# Substitutions in a minibinder against a DUF2087 protein

The target was a DUF2087 domain-containing protein from Actinomycetes.

Target sequence: MTRQALAGALADEGRRRVFAAVVLGAADPAEVAERAGLPPREVVTALRRLTDVGLLTDADGAYAVDEPRLRDLARTPRPTRPAEAPAETVLRTFVRDGVLVGLPAQRGRRRIVLEHIARRSFAPDTAYPERAVNDALRPWCASGGSDHVTLRRYLVDELLLTRDRGVYRRP

Starting binder sequence: MEIVEKVRGPMTDKEAERLGERLVAEAAAKVPPEYEVDGMIQSFEDEDGEPVHIIIIWVRRKRR

Predicted complex (target, then binder):
Amino acid sequence: MTRQALAGALADEGRRRVFAAVVLGAADPAEVAERAGLPPREVVTALRRLTDVGLLTDADGAYAVDEPRLRDLARTPRPTRPAEAPAETVLRTFVRDGVLVGLPAQRGRRRIVLEHIARRSFAPDTAYPERAVNDALRPWCASGGSDHVTLRRYLVDELLLTRDRGVYRRP
Amino acid sequence: MEIVEKVRGPMTDKEAERLGERLVAEAAAKVPPEYEVDGMIQSFEDEDGEPVHIIIIWVRRKRR
């Protein structure tokens, strides 16, 4: 279970109501439907979804919050916060003389480097054909630490560039 | 700084990301708290156009 999956499970108002009802002590679907003010079919679907993501346990139709799992998840360090090192320290480590030495292995630090490259290489809300993106990225790869095609893929994967039919845009 | 792991081989970008994160975490579990662990992925294509990655993990003493 990821924190993104957890947030997605609770993004729906109906699922939030179902979860709240269980938190307050409703254990079976009928009690949940009454407290959540939702149709029974919707409640059954929500209970299944909340159980599948790990927020609830299901003991033969008796639902409860999985408190031990939530406590364990809360203790786990997350890559969603900025890297523990200051951003300038990360950049000094992985970018030298305006050239990428390599991408950080840790996703939070990697995003810092990728954001830096995107902001220095592309104007916001501007469309670029693929060749222009490659041309802008090649200088970053001059030391041979990574190739520009791989760098472009990482930028798209982190949503720092969007691609539609061969046209790239920095959001 | 001391390199404690270096892995080179064919793998996808996602495999390299997962391996790099795993190796950093494993090394971090082994070092004293006055040290920090970091890592780097260097990425290339081989002669057939297939992705190859070098993953380098190192430790260094934390700055005061």

All structures and outcomes described here were predicted by computation, and none was measured in an experiment.

## 1. Position 17

Applied to the starting binder, E to Q at position 17 was predicted to favor binding. In the binder's first helix, E17 had rested against target R110 and Y154 and formed a salt bridge with R110, but it also lay near the target's negatively charged D157. Glutamine, similar in shape but uncharged, kept the packing while shedding both the bridge and the clash of charges. Relief from repulsion probably outweighed the lost attraction. This variant became the incumbent, the design against which the next substitutions were judged.

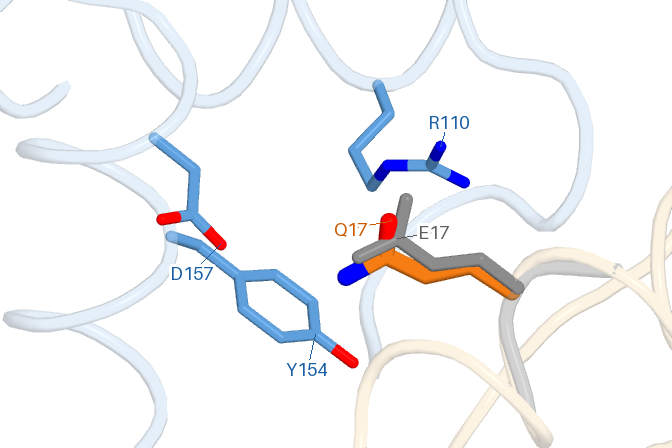
E to Q at position 17 is shown near target R110, Y154 and D157, with the old side chain gray, the new one orange and target residues blue. Only one of the repeated predictions is pictured each time, with dashes for its possible hydrogen bonds; the text follows the consensus of the predictions, so the two can differ.

## 2. Positions 40 and 43

The predicted effect of M to I at position 40, together with S to H at position 43, was negative. Both lay in the binder's second strand, which ran alongside target loops. Branched isoleucine kept methionine's contacts with target F94 and G102 but exchanged V101 for L103. Histidine reached target Y154 and made a backbone hydrogen bond to S146, yet lost serine's backbone pairing with G145 and D147. Binder D38 also lost its hydrogen bond to target Q106. Disturbed strand pairing was a plausible cause, though neither substitution could be blamed alone.

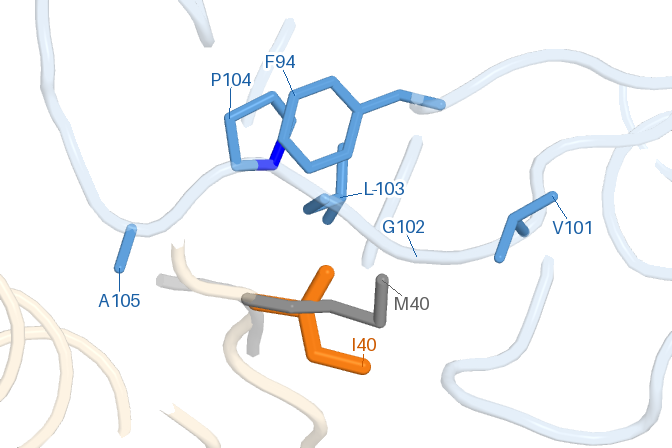
M to I at position 40 is shown with target F94 and V101 through A105.

## 3. Position 42

Relative to the incumbent, Q to N at position 42 seemed to leave predicted complex formation unaffected. Asparagine, one carbon shorter, still touched target G145 from the second strand but no longer hydrogen-bonded to the backbone of V101. Binder E21 meanwhile exchanged its salt bridge with target R110 for contact with Q106. Neither lost interaction appeared essential, and the incumbent stayed.

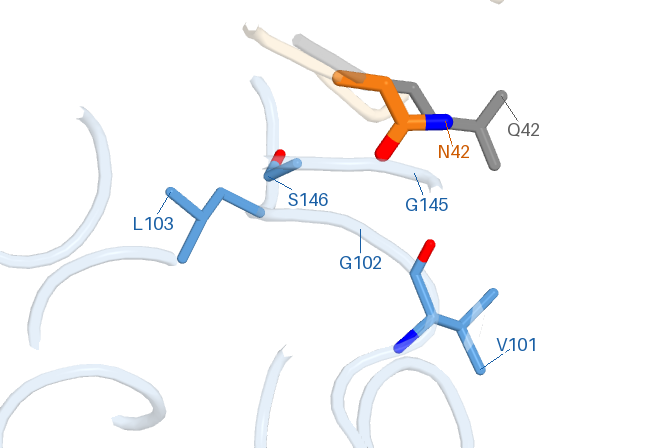
Q to N at position 42 is shown with target V101, G102, L103, G145 and S146.

## 4. Position 21

The model indicated that E to Q at position 21 left the interface about as strong as before. This first-helix residue gave up its salt bridge with target R110 and instead hydrogen-bonded to the backbone of target R107. One polar interaction may have compensated for the other, so a charge did not seem necessary here. E21 was retained.

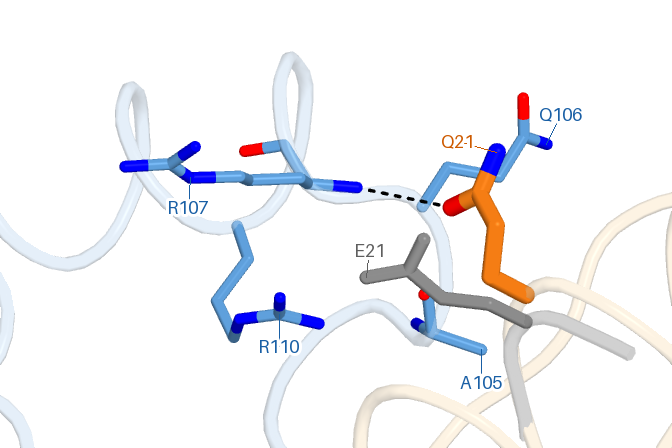
E to Q at position 21 is shown with target A105, Q106, R107 and R110.

## 5. Position 45

Applied to the incumbent, E to R at position 45 was predicted to favor binding. On the second strand, E45 had placed a negative charge near target D147. Arginine turned that repulsion into a salt bridge, lay against target D147 and V149, and hydrogen-bonded to T150. Binder D13, in the first helix, also gained hydrogen bonds with target T150 and Y154. Complementary charge and a long reach apparently outweighed arginine's proximity to the target's positive R153. This variant became the incumbent.

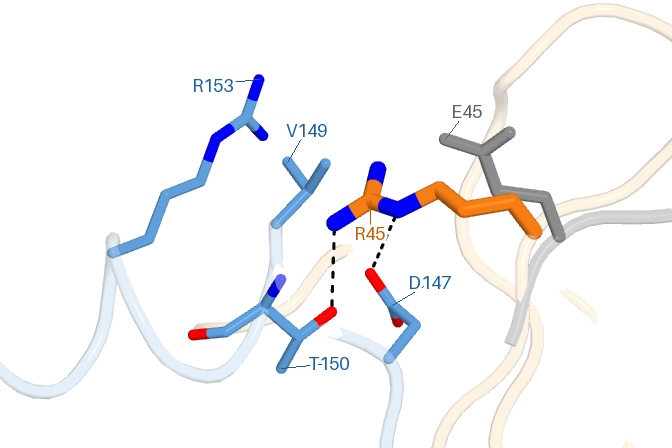
E to R at position 45 is shown with target D147, V149, T150 and R153, with the old binder laid onto the new pose.

## 6. Positions 9 and 45

The computed effect of G to A at position 9, combined with R to Q at position 45, was negative. Position 9, in the first strand, had no lasting target contact with either residue. Q45 only grazed target D147, losing arginine's salt bridge and its contacts with V149 and T150, while binder D13 lost its recently gained interactions. The contacts pointed to position 45, but an effect of alanine on the binder's fold could not be excluded.

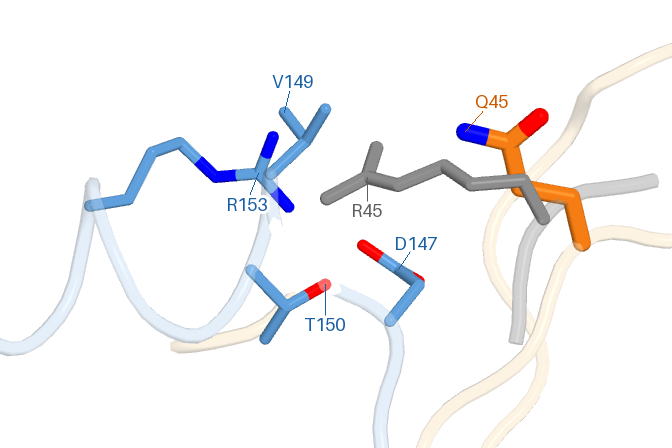
R to Q at position 45 is shown with target D147, V149, T150 and R153.

## 7. Position 42

Relative to the incumbent, which now carried R45, Q to N at position 42 again seemed to leave predicted complex formation unaffected. This time asparagine kept the hydrogen bond to the backbone of target V101 and added one to the backbone of G145. The extra bond brought no evident benefit, and Q42 stayed.

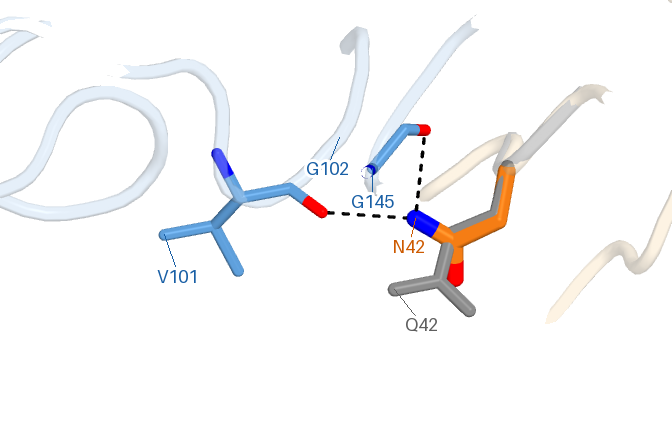
Q to N at position 42 is shown with target V101, G102 and G145.

## 8. Position 55

In the model, I to V at position 55 left the interface essentially intact. Neither hydrophobic side chain made steady contact with the target from this site in the third strand. Elsewhere, binder Q17 lost a hydrogen bond to target D157 and binder M40 lost contact with target G102, without apparent cost. I55 was kept.

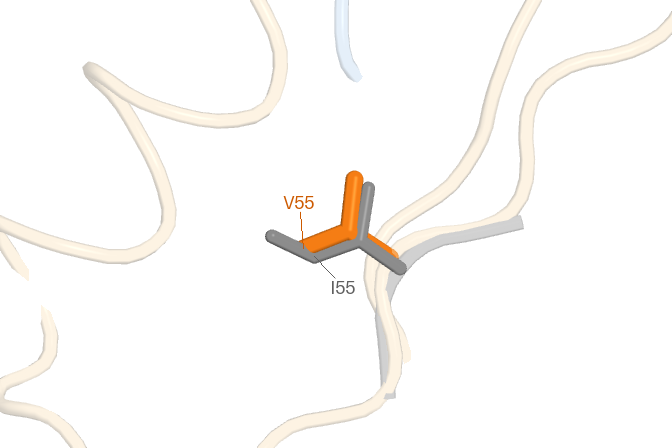
I to V at position 55 is shown, with no target residue close enough to draw.

## 9. Position 60

Applied to the incumbent, R to Q at position 60 was predicted to be binding-neutral. It removed a positive charge from the third strand, where neither residue consistently reached the target. That charge probably had little bearing on the interface, and the incumbent stood.

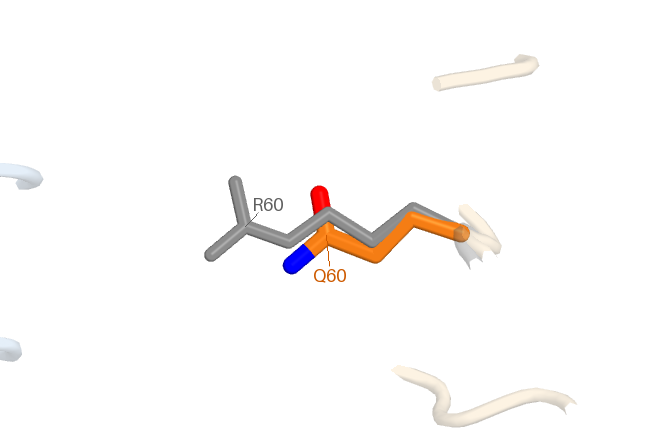
R to Q at position 60 is shown with the old binder laid onto the new pose and no target residue close enough to draw.

## 10. Position 1

The predicted effect of M to R at position 1 was neutral. Both side chains stayed clear of the target in the binder's terminal loop, so the added charge found no partner there. M1 remained.

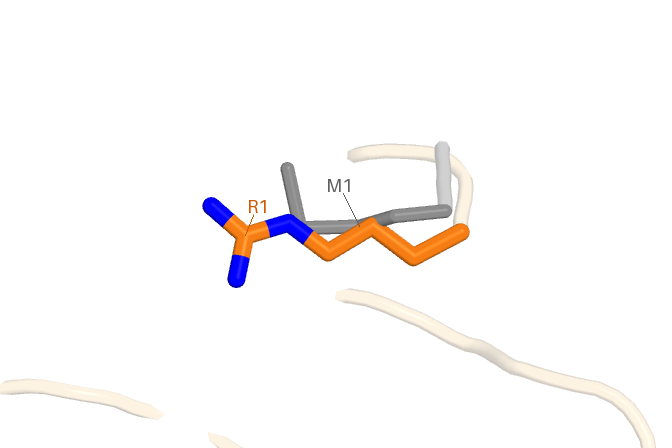
M to R at position 1 is shown, with no target residue close enough to draw.

## 11. Positions 14 and 44

Relative to the incumbent, K to R at position 14 together with F to A at position 44 seemed to favor complex formation in the model. In the first helix, K14 had only brushed target D157, whereas arginine formed a salt bridge with it. On the second strand, F44 had made marginal contact with target G144 and D147, so removing its ring sacrificed little packing. Hydrogen bonds from binder Q17 to target D157 and from binder S43 to target D147 were lost. The gain could have come from either substitution or both, and both were carried forward in the new incumbent.

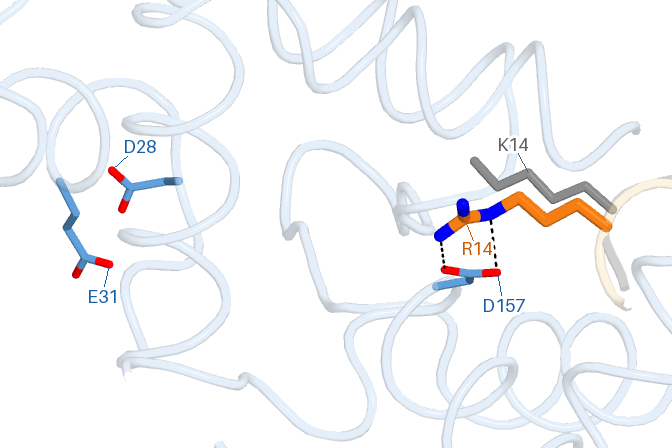
K to R at position 14 is shown with target D28, E31 and D157.

## 12. Position 14

The model indicated that R to N at position 14 left the strength of the interface about the same. Short, neutral asparagine lost the salt bridge and made only faint contact with target D157, while binder Q17 gained a hydrogen bond to target R110. The bridge thus seemed dispensable or replaceable, which cautioned against crediting it with the preceding gain. R14 stayed.

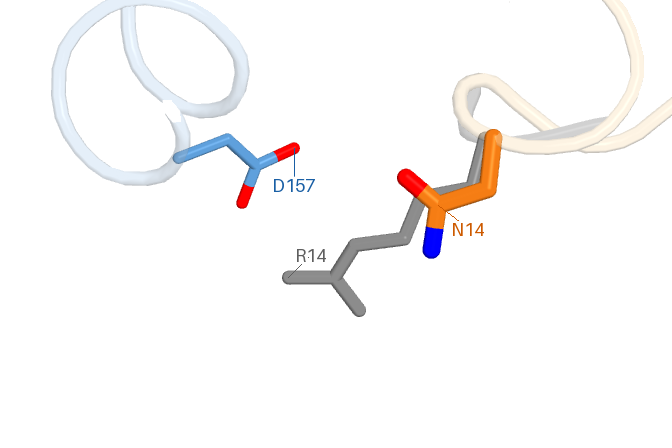
R to N at position 14 is shown with target D157.

## 13. Position 43

Applied to the incumbent, S to D at position 43 was predicted to disfavor binding strongly. Aspartate kept serine's backbone pairing with target G145 and its contact with T150, and added contacts with S146 and D147, including a hydrogen bond to the D147 backbone. However, binder R45 lost its salt bridge with target D147, and binder D13 lost its backbone hydrogen bond to target Y154. A larger, negative side chain beside D147 probably disrupted more valuable interactions than it supplied.

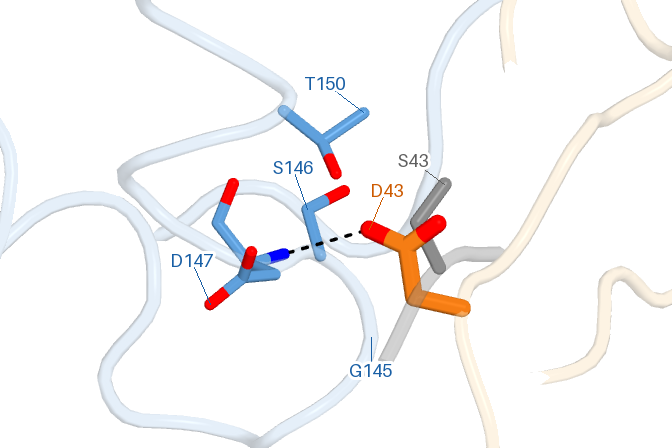
S to D at position 43 is shown with target G145, S146, D147 and T150.

## 14. Positions 37 and 43

The computed effect of V to S at position 37, paired with S to N at position 43, was negative. Position 37, in the second strand, kept its backbone hydrogen bond to target Q106. Like aspartate, N43 pressed against target S146 and bonded to the D147 backbone, and binder R45 and D13 suffered the same losses. Since asparagine was uncharged, this suggested that size mattered at position 43, with negative charge perhaps an added penalty. The substitution at position 37 left that inference uncertain.

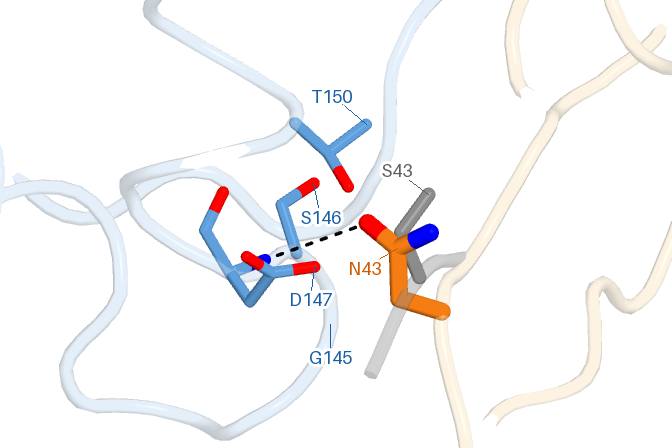
S to N at position 43 is shown with target G145, S146, D147 and T150.

## 15. Position 45

Relative to the incumbent, R to H at position 45 seemed to disfavor predicted complex formation. Histidine hydrogen-bonded to target D147 and touched V149, but lacked arginine's salt bridge and its bond to T150. Binder S43 regained backbone pairing with target D147, while binder D13 lost its bond to target Y154. A shorter, mostly uncharged side chain apparently could not replace arginine.

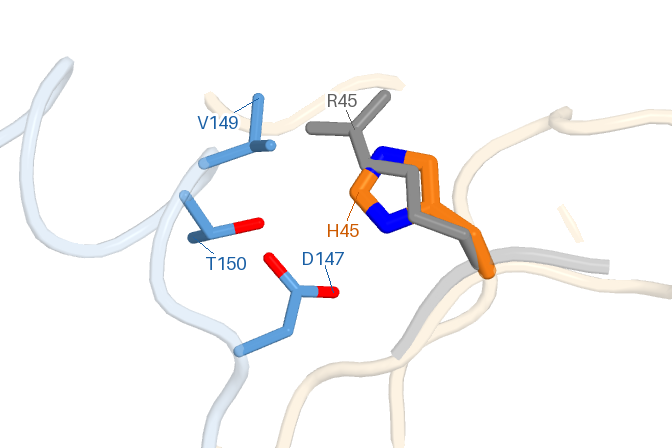
R to H at position 45 is shown with target D147, V149 and T150, with the old binder laid onto the new pose.

## 16. Position 45

According to the model, R to E at position 45 greatly weakened the interface. The restored glutamate made no lasting target contact, and the binder shifted on the target. Binder D13 lost its hydrogen bonds with target T150 and Y154, and binder S43 moved from target T150 toward S146. Repulsion from target D147 probably compounded the loss of arginine's interactions.

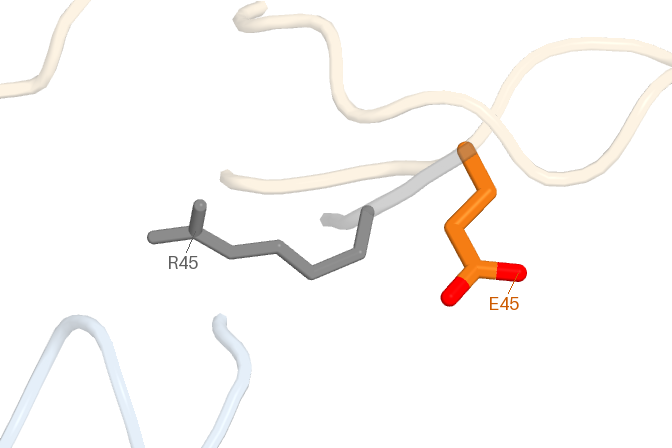
R to E at position 45 is shown with the old binder laid onto the new pose and no target residue close enough to draw.

## 17. Position 21

Applied to the incumbent, E to Y at position 21 was predicted to disfavor binding. Tyrosine gave up the salt bridge with target R110 and leaned against target A59 and D60, outside the main site. New hydrogen bonds from binder Q17 to target R110 and from binder S43 to target D147 did not compensate. Glutamine had lost the same bridge without penalty, so the ring's bulk, or the lack of a replacement polar contact from this residue, was a likelier cause.

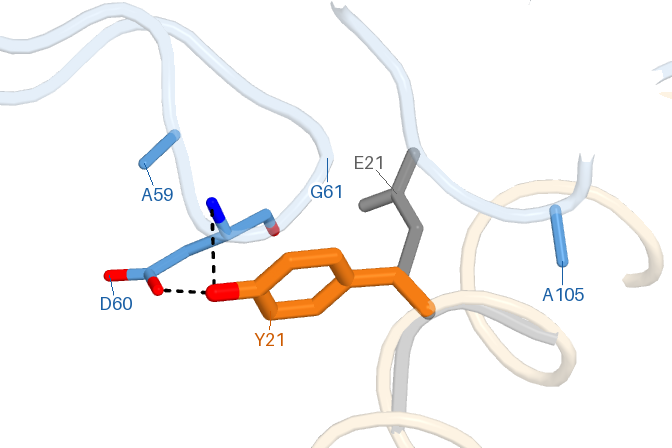
E to Y at position 21 is shown with target A59, D60, G61 and A105, with the old binder laid onto the new pose.

## 18. Position 45

The predicted effect of R to Y at position 45 was strongly negative. Tyrosine touched and hydrogen-bonded to target D147, but offered no salt bridge and missed V149 and T150. Binder D13 again lost its bond to target Y154. A hydrogen bond to D147 appeared insufficient, although the contacts did not fully explain why the penalty was so large.

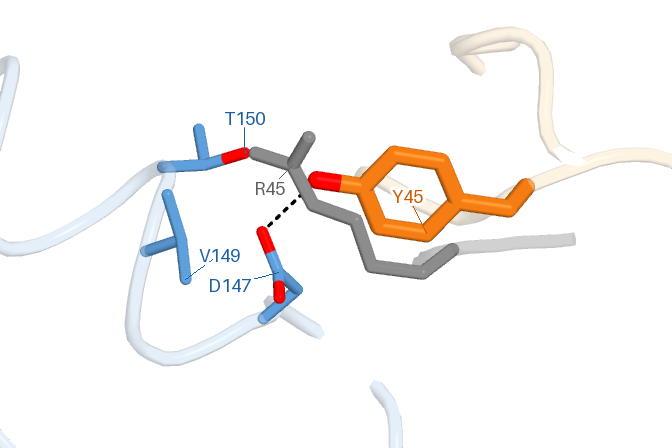
R to Y at position 45 is shown with target D147, V149 and T150.

## The final design

The best design overall was variant 11, which carried K to R at position 14, E to Q at position 17, F to A at position 44 and E to R at position 45. It was predicted to bind far better than the starting binder, and its interface was modelled with confidence.

Final binder sequence: MEIVEKVRGPMTDREAQRLGERLVAEAAAKVPPEYEVDGMIQSARDEDGEPVHIIIIWVRRKRR

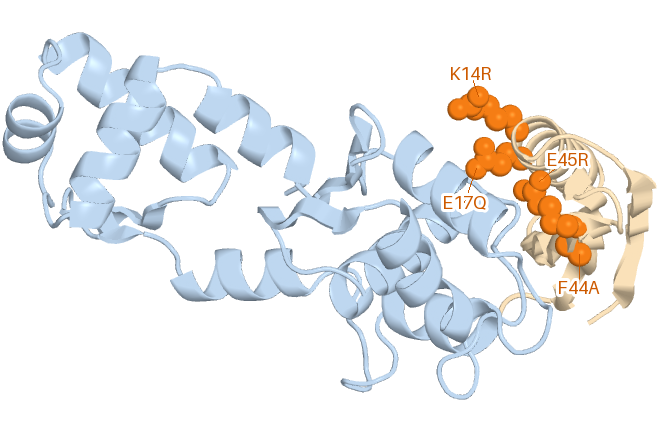
The whole final complex is shown with the target pale blue, the binder pale orange and the side chains that differ from the start as orange spheres.

## What the predictions favored for this target

The predictions favored a binder strand paired with target loops, through backbone hydrogen bonds from binder G39, I41 and S43 to target A105, L103 and G145, respectively. Binder M40 and W58 supplied hydrophobic contact with target F94, and binder D38 paired with target R109. In the helix, binder D13 engaged target T150, R153 and Y154. Apart from S43, and M40 in one combined variant, these residues were never varied, so their importance was inferred from structure.

The clearest preferences surrounded target D147. Binder position 45 favored long, positive arginine over every alternative tried, with glutamate and tyrosine especially costly. Position 43 favored small serine: every variant with a larger residue there fared worse, although only aspartate was tested alone. Position 17, between target R110 and D157, favored neutral glutamine over glutamate.

Other binder positions were more permissive. Position 14 accepted arginine or asparagine, position 21 glutamate or glutamine, and position 42 either amide, while position 44 needed no aromatic ring. The substitutions at positions 1, 55 and 60, away from the target, made little difference. The features to avoid, by these predictions, were negative charge near target D147 or D157, extra bulk at binder position 43, and tyrosine at position 21.